The starting design was a 71-residue minibinder against a DUF2141 domain-containing protein from an unclassified Ignavibacteriota bacterium. The target sequence may represent a single domain of that protein.

Target sequence: MIKIIVMTMLLLTTASSKHTLTVEVENVDPGKGTVYLAFYDNKDDFLDHDNTTFFKAVKADSKVLKVTIPNVKKGWWAMAVLQDENGNKKMDYNFFGAPKENFGFSNNPRIFMAEPSYDECKFYLQSDTTIKVDID

Starting design: QDVLYEKGQVPEEDMSAFRAFVDTLKYLSSLARALKEYAEKGELGSPEGRKLRREARIARAEFFRHKKLRR

Co-folded model of the target and the binder:
């Protein structure tokens, strides 16, 4: 009885699916403000600023930022990266109030005139993983 | 300073910047959709179509002013 319970508990813990995600943010402008990383674990919330699954802010200290996030659940994710150059956590705006800072998305989709879809940006996390995101 | 925020814990200042970025991107997406609709109807040459094309050119140019355009 006790040995079976222990074996069952060990199987459950080995089935736990949390992993370390490392994001290498490329083409950061060093010394210019803060880099924001926003993560989404489902399609319906993608690019919904009120429903970001988790959010990370890091200093823009180097041209390539290696951002390590432990204990990320197994599954589909998408994420967006924004560098806020003025460091006051507000965007510099152009003629239409549009941001003029560097940004990018997981899987580095081409962005011409429209937001990328979750399906273009998504990646499946099933082990410790490194992704590269270009914000140039 | 490396800070991780879960849902509902993001300071308003940090979220404000990200919110502005998302709102702008969605605006560009709406212009792109409108252009596609006018093109499909053959109406890009109409007065409304020409105004829309000008607005879209200006918005895209301003959005990418400080960023290398990817091919």
């Amino acid at each position: 009885m006790i040995k079976i319970i222990v074996m069952t508990m060990l199987l459950l813990t080995t089935a736990s699916s949390k992993h370390t995600l490392t994001v290498e943010v490329e083409n950061v402008d060093p010394g210019k403000g803060t880099v924001y990383l926003a993560f989404y674990d489902n399609k319906d919330d993608f690019l919904d600023h009120d429903n970001t699954t988790f959010f990370k802010a890091v200093k823009a200290d180097s041209k390539v930022l290696k951002v390590t996030i432990p204990n990320v659940k197994k599954g589909w994710w998408a994420m967006a990266v924004l560098q806020d150059e003025n460091g006051n956590k507000k965007m510099d705006y152009n003629f239409f109030g549009a941001p003029k800072e560097n940004f990018g998305f997981s899987n580095n989709p081409r962005i011409f005139m429209a937001e990328p879809s979750y399906d273009e940006c998504k990646f499946y996390l099933q082990s410790d993983t490194t992704i590269k995101v270009d914000i140039d | 300073q490396d800070v991780l925020y879960e849902k509902g814990q993001v300071p308003e200042e940090d979220m404000s910047a990200f919110r502005a970025f998302v709102d702008t991107l969605k605006y560009l997406s709406s212009l792109a959709r409108a252009l596609k609709e006018y093109a499909e109807k053959g109406e890009l040459g109409s007065p409304e179509g020409r105004k829309l094309r000008r607005e879209a050119r200006i918005a895209r140019a301003e959005f990418f002013r400080h960023k290398k355009l990817r091919r």

The binder met the target with a short strand and two helices. Its strand, including V3 and Y5, paired with the target strand carrying F55 and A57. Its first helix laid F18, F21 and L25 on a largely hydrophobic target surface that included F55, L82, F103 and F105. Its second helix and tail lay against the target's F96, F103, F112 and D136.

All structures and binding outcomes here were computed, and none was measured in an experiment. Each design was made from, and compared with, the best one so far, called the reference. Mutations always refer to the binder.

## Design 1: K26L

K26, in the binder's first helix, formed a salt bridge with the target's E115. Predicted binding after K26L was weaker, and the starting design remained the reference.

The leucine only grazed E115, and the hydrogen bond from the binder's S29 to the backbone of that glutamate also disappeared. A new contact between binder Q1 and target K59 evidently did not compensate. Leucine cannot pair with a carboxylate, so the lost charge was the likely cost.

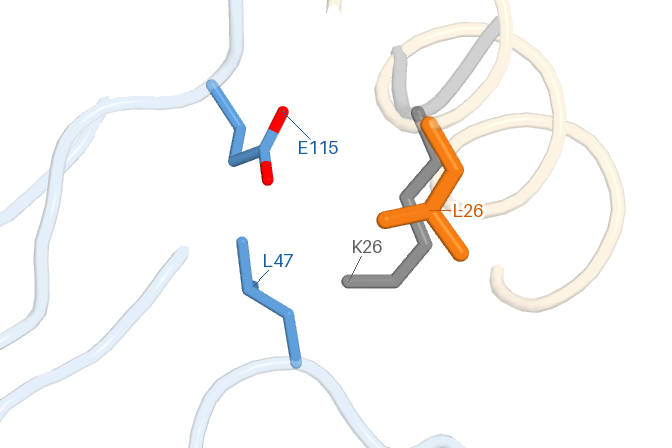
K26L beside target L47 and E115, with the old side chain in gray, the new one in orange and the target's residues in blue. Here and below, any dashes link polar atoms that lie close in one sampled model; the description keeps to bonds found in a majority of the models.

## Design 2: F18L

F18, also in the first helix, rested on the target's A38, F55 and A80. The complex with the binder bearing F18L was predicted to be far looser than with the reference, and the mutation was dropped.

The variant could not be placed reliably, so its contacts were unknown. Leucine is hydrophobic but smaller than phenylalanine and lacks its flat face. A ring was probably needed to fill the space over the target's two alanines and meet its F55.

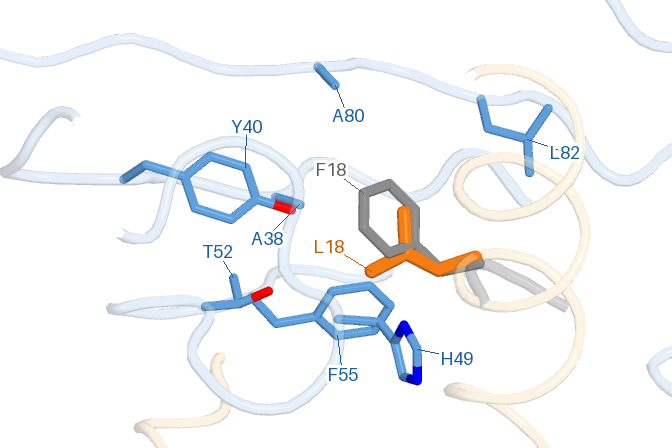
F18L among target A38, Y40, H49, F55, A80 and L82.

## Design 3: D14E

D14, early in the first helix, hydrogen-bonded to the target's Y36 and formed a salt bridge with its K89. With D14E, the binder ended up binding better in the prediction, and this design became the reference.

The glutamate only brushed target Y36, F55 and A57, and the binder's T24 and I58 lost contacts with the target loop around G97. The contacts therefore did not explain the gain. Glutamate generally suits a helix better than aspartate while keeping the charge, which may have helped.

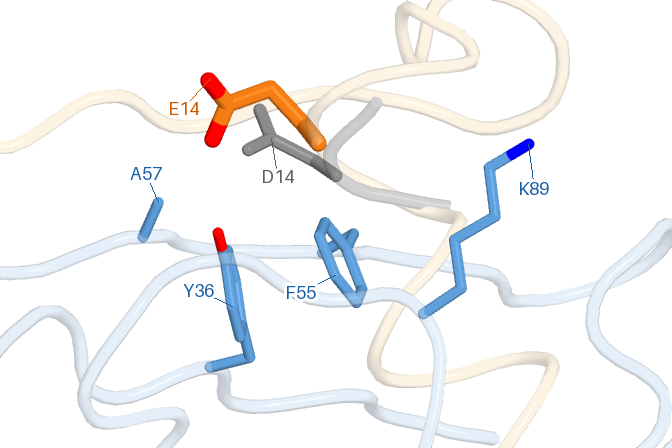
D14E with target Y36, F55, A57 and K89.

## Design 4: E14M

The next mutation replaced that glutamate, with its light touch on target Y36, F55 and A57, by methionine. The E14M variant's predicted affinity sank below the reference, so E14 stayed.

Methionine packed against all of those residues. Elsewhere, binder F18 gained a contact with target Y40, while binder A17 lost one with target D84. Closer packing was thus no guarantee of a better design. Since methionine also suits helices, the position may have favored an acidic group near the target's Y36 and K89.

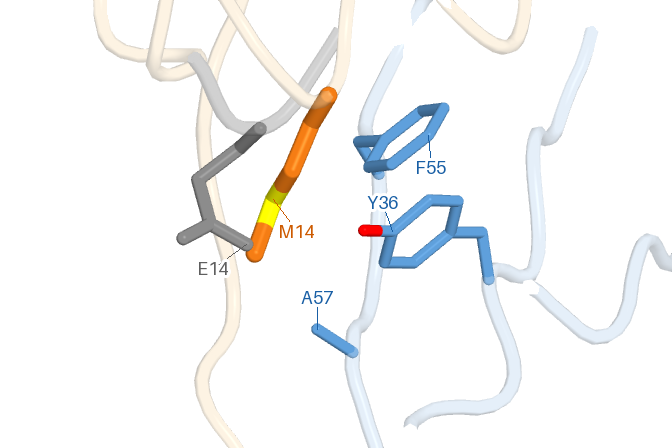
E14M against target Y36, F55 and A57.

## Design 5: D2Q, Y5M, F64S and R65G

In the binder's strand, D2 formed a salt bridge with target K56, and Y5 lay on target F55 while bonding to its backbone. F64, ending the second helix, packed against target F103 and I111, and R65 skimmed target A98. The sequence containing D2Q, Y5M, F64S and R65G was predicted to bind far more loosely and was set aside.

No trustworthy placement emerged. Removing two aromatic side chains and a charge pair could have weakened both ends of the interface, but no single mutation could be blamed.

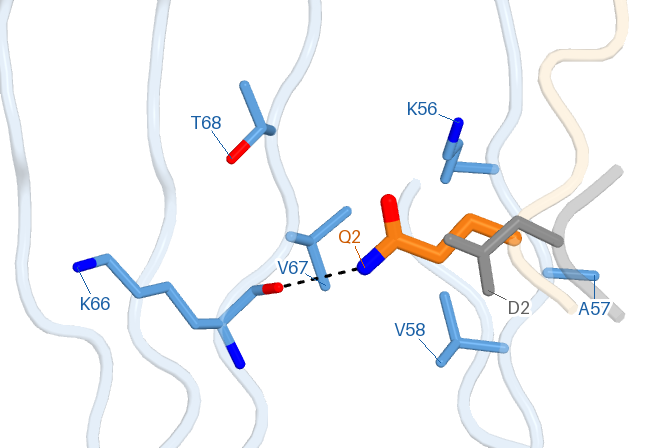
D2Q, one of this design's mutations, near target K56, A57 and V58.

## Design 6: H66N

H66, in the binder's tail, lay against the target's K100 and hydrogen-bonded to its backbone. The binder was changed by H66N, and what followed for computed binding was no net effect. The reference stood.

Asparagine reproduced both interactions. Its amide can donate a hydrogen bond much as a histidine ring does, which probably made the two interchangeable here.

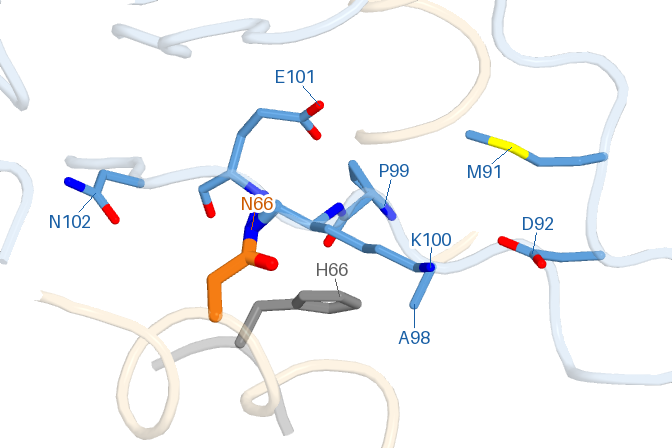
H66N by the target loop containing P99, K100, E101 and N102.

## Design 7: L31F

L31, in the first helix, packed against the target's M113. Modelled binding after L31F was about the same, and leucine was retained.

The phenylalanine made only glancing contact with M113, suggesting a peripheral position with little use for extra bulk. Far from the mutation, binder K7 gained a salt bridge with target D45 and contacts with target T52 and T53, without any overall benefit.

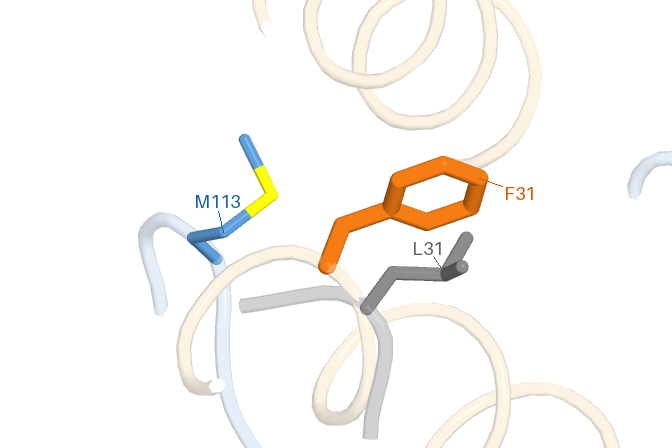
L31F next to target M113.

## Design 8: L4M

L4, on the binder's strand, sat against the target's F54 and K56. The complex with the binder bearing L4M was predicted to be about as tight as with the reference, which was kept.

Methionine preserved those contacts and also reached target I69, while binder K7 shifted as in the previous design. Either flexible hydrophobic side chain seemed adequate to cover this patch.

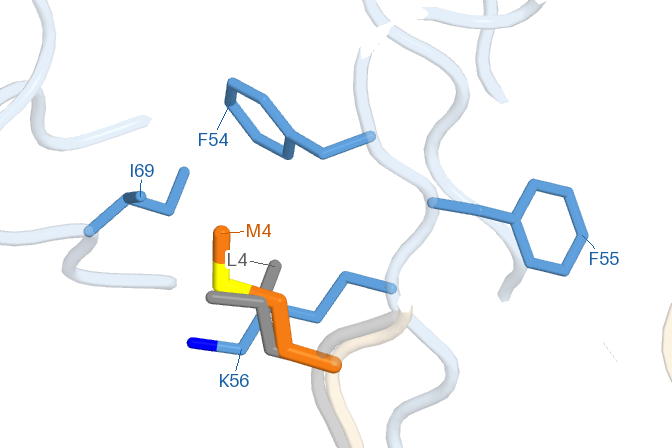
L4M with target F54, F55, K56 and I69.

## Design 9: R65M

R65, just past the second helix, lay at the fringe of the target's A98. As for R65M, the binder ended up with about the same predicted binding, and arginine stayed.

Methionine was just as loosely engaged with A98. The arginine had no salt bridge to lose, which probably explained why its charge was dispensable.

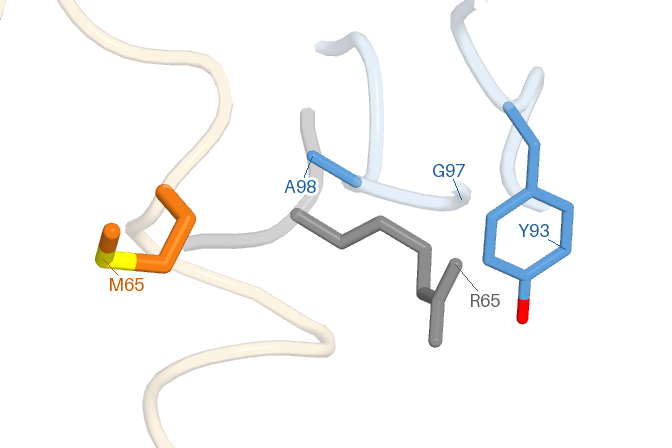
R65M near target Y93, G97 and A98.

## Design 10: V3A

V3 joined the binder's strand to the target's A57 through a backbone hydrogen bond. The V3A variant's computed affinity stayed level with the reference, and the mutation was not adopted.

Alanine kept the bond, as expected for an interaction between main-chain atoms. The salt bridge between binder D2 and target K56 vanished, suggesting that this pair contributed little.

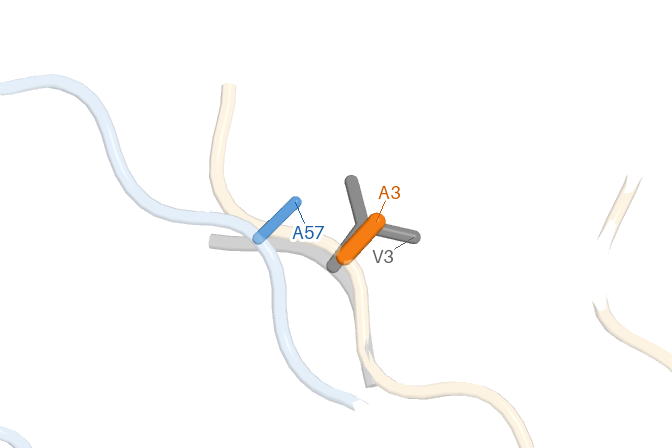
V3A opposite target A57.

## Design 11: F21I

F21, midway along the first helix, packed against the target's L82, F103 and F105. The sequence containing F21I bound the target more loosely in the prediction, leaving the reference in place.

Isoleucine kept L82 and F103 but no longer reached F105. Binder F18 also lost its contact with target F55, and binder K26 and S29 lost their bonds to target E115. New contacts, including a hydrogen bond from binder E14 to target Y36, did not make up the difference. The shorter, branched side chain probably let the helix settle differently.

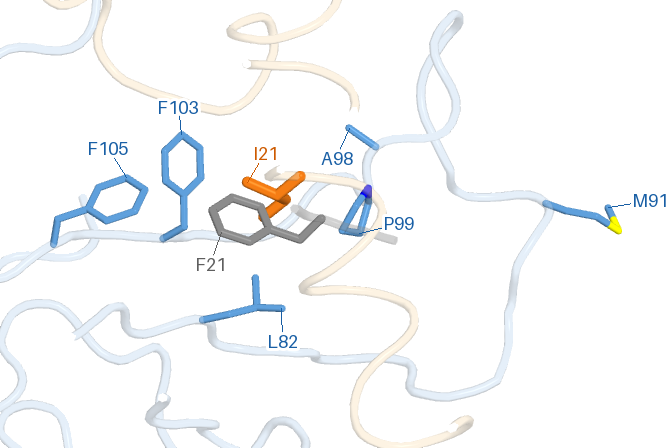
F21I among target L82, M91, P99, F103 and F105.

## Design 12: A20G

A20, in the first helix, had no consistent contact with the target. When the binder was changed by A20G, predicted binding showed no net change, and alanine was kept.

Glycine came just within reach of target M91, while binder E14 formed a salt bridge with target K89 and binder S16 bonded to that lysine's backbone. These gains may have offset glycine's tendency to loosen a helix, or the position may simply have mattered little.

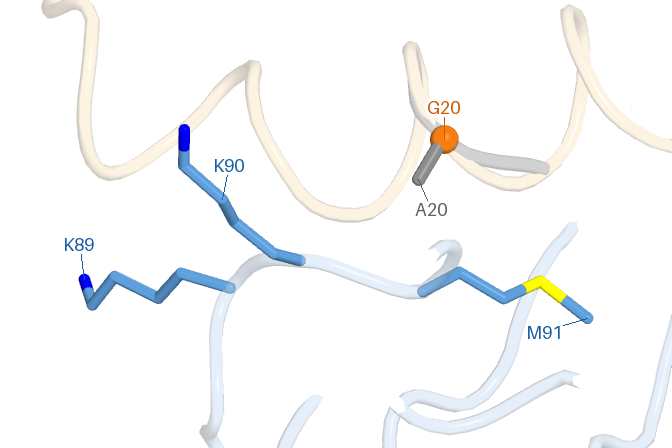
A20G near target K89, K90 and M91.

## Design 13: Q1R, E13S, T24E and F63L

The binder's Q1 lightly touched target A57 and K59. E13 and T24, in the first helix, had no lasting target contacts, and F63, in the second, packed against target F103. Predicted binding after Q1R, E13S, T24E and F63L was stronger, and all four were carried into a new reference.

R1 hydrogen-bonded to target T34 and paired with the backbone of target K59. S13 grazed target K89, E24 found no regular partner, and L63 kept the contact with target F103. Extended strand pairing was a plausible benefit, but no mutation was tested alone. Binder K7 also engaged target D45, although that bridge had appeared earlier without an overall gain.

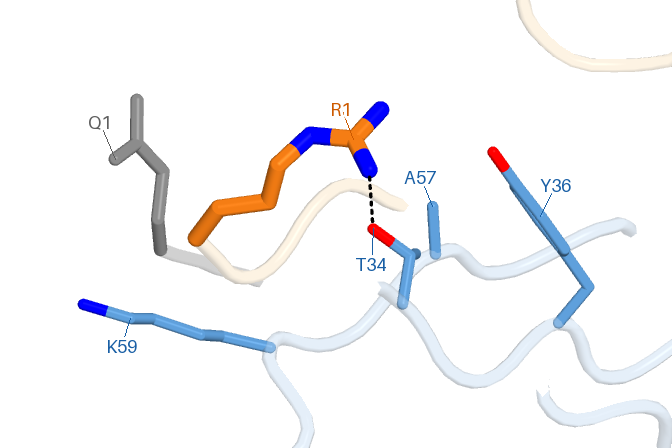
Q1R, one of this design's mutations, with target T34, Y36, A57 and K59.

## Design 14: D2Y, Y5L, A17E and L28Y

Binder D2 paired with target K56, and Y5 lay along target F55. In the first helix, A17 sat against target D84 and L28 against target M113. The complex with the binder bearing D2Y, Y5L, A17E and L28Y was expected to be far looser, and the set was discarded.

Its binding arrangement was too uncertain to read. A17E would have put a larger, negative side chain beside a target aspartate, and Y5L removed a ring from the strand. Either could have hurt, but the four effects could not be separated.

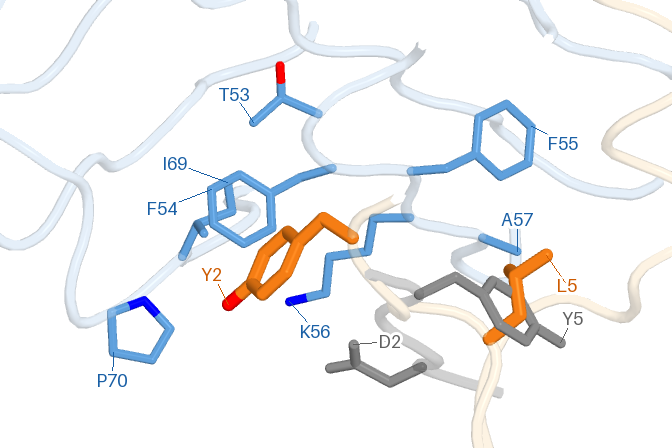
D2Y and Y5L laid onto the earlier design's pose, with target F54, F55, K56 and A57.

## Design 15: E6P

E6, at the end of the binder's strand, packed against the target's F54. With E6P, the binder ended up with better predicted binding, and the variant became the reference.

Proline touched target T53 and F54 only lightly. Binder F18 gained a contact with target H49, while binder V22 lost one with target L47. These changes offered no clear explanation. Proline restricts the backbone, so it may have held the strand's exit in a suitable shape.

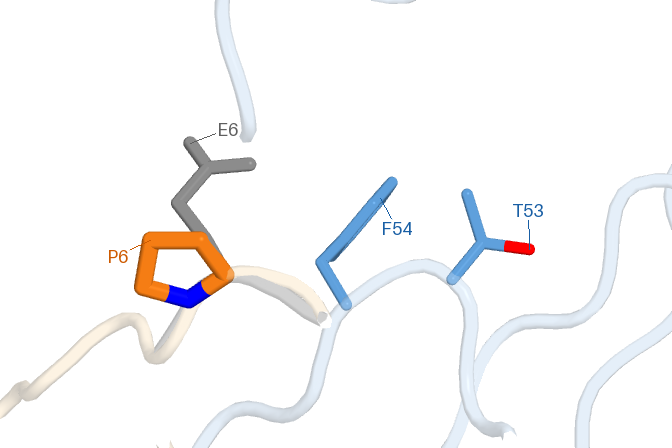
E6P beside target T53 and F54.

## Design 16: Y5F, E14A, L25P and A32E

Binder Y5 lay along target F55, and E14 by now hydrogen-bonded to target Y36. L25 packed against target F105 and E115, and A32 against target M113. With Y5F, E14A, L25P and A32E, predicted affinity sank far below the reference, and none of them was kept.

No dependable complex was obtained. L25P was a natural suspect, because proline within a helix interrupts its backbone hydrogen bonds. However, E14A also removed a bonding group and A32E put a charge beside a methionine, so the cause remained open.

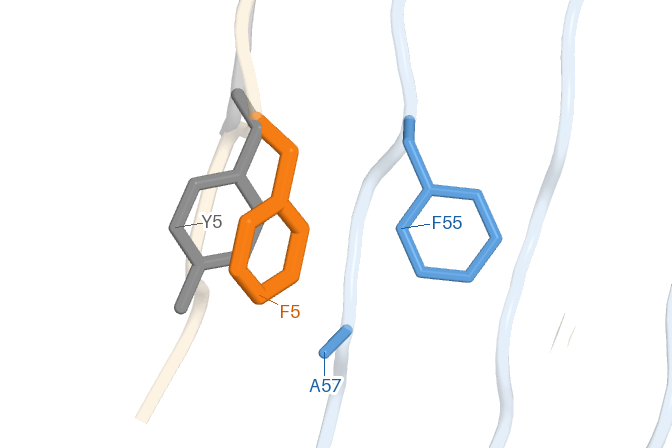
Y5F, one of this design's mutations, with target F55 and A57.

## The complex as a whole

The best design was Design 15, carrying Q1R, E6P, E13S, D14E, T24E and F63L. It was predicted to bind far better than the starting design, and its interface was modelled with confidence.

Final design: RDVLYPKGQVPESEMSAFRAFVDELKYLSSLARALKEYAEKGELGSPEGRKLRREARIARAELFRHKKLRR

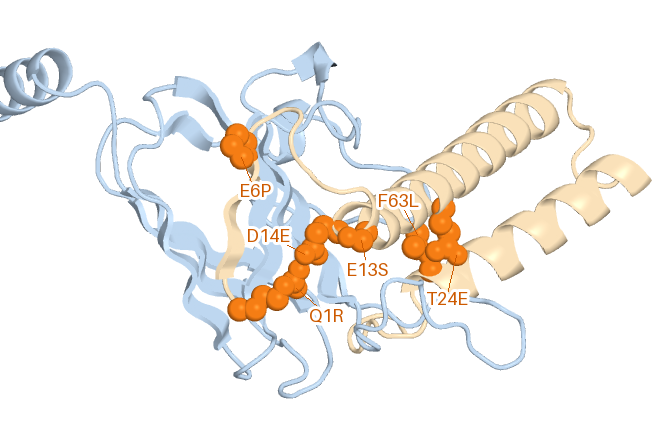
The whole final complex, with the target in pale blue, the binder in pale orange and the side chains that differ from the start as orange spheres.

## What the target wanted

The predictions favored aromatic rings at binder positions 18 and 21, the first over target A38, F55 and A80, the second against target L82, F103 and F105. They also favored lysine over leucine at binder position 26, opposite target E115, and glutamate over aspartate or methionine at position 14, near target Y36.

The binder's strand paired with the target backbone from T53 to K59, and the predictions preferred proline to glutamate at its position 6. Binder Y5, L25 and F64 supplied further packing, though each was changed only in combination. Binder R60 and K67, never varied, bonded to the target backbone. Binder positions 3, 4, 20, 31, 65 and 66 tolerated the substitutions tried.

Above all, the predictions argued against trading the two central rings for smaller aliphatic side chains or removing the charges at binder positions 14 and 26. More tentatively, they discouraged proline inside the first helix and an acid beside the target's D84.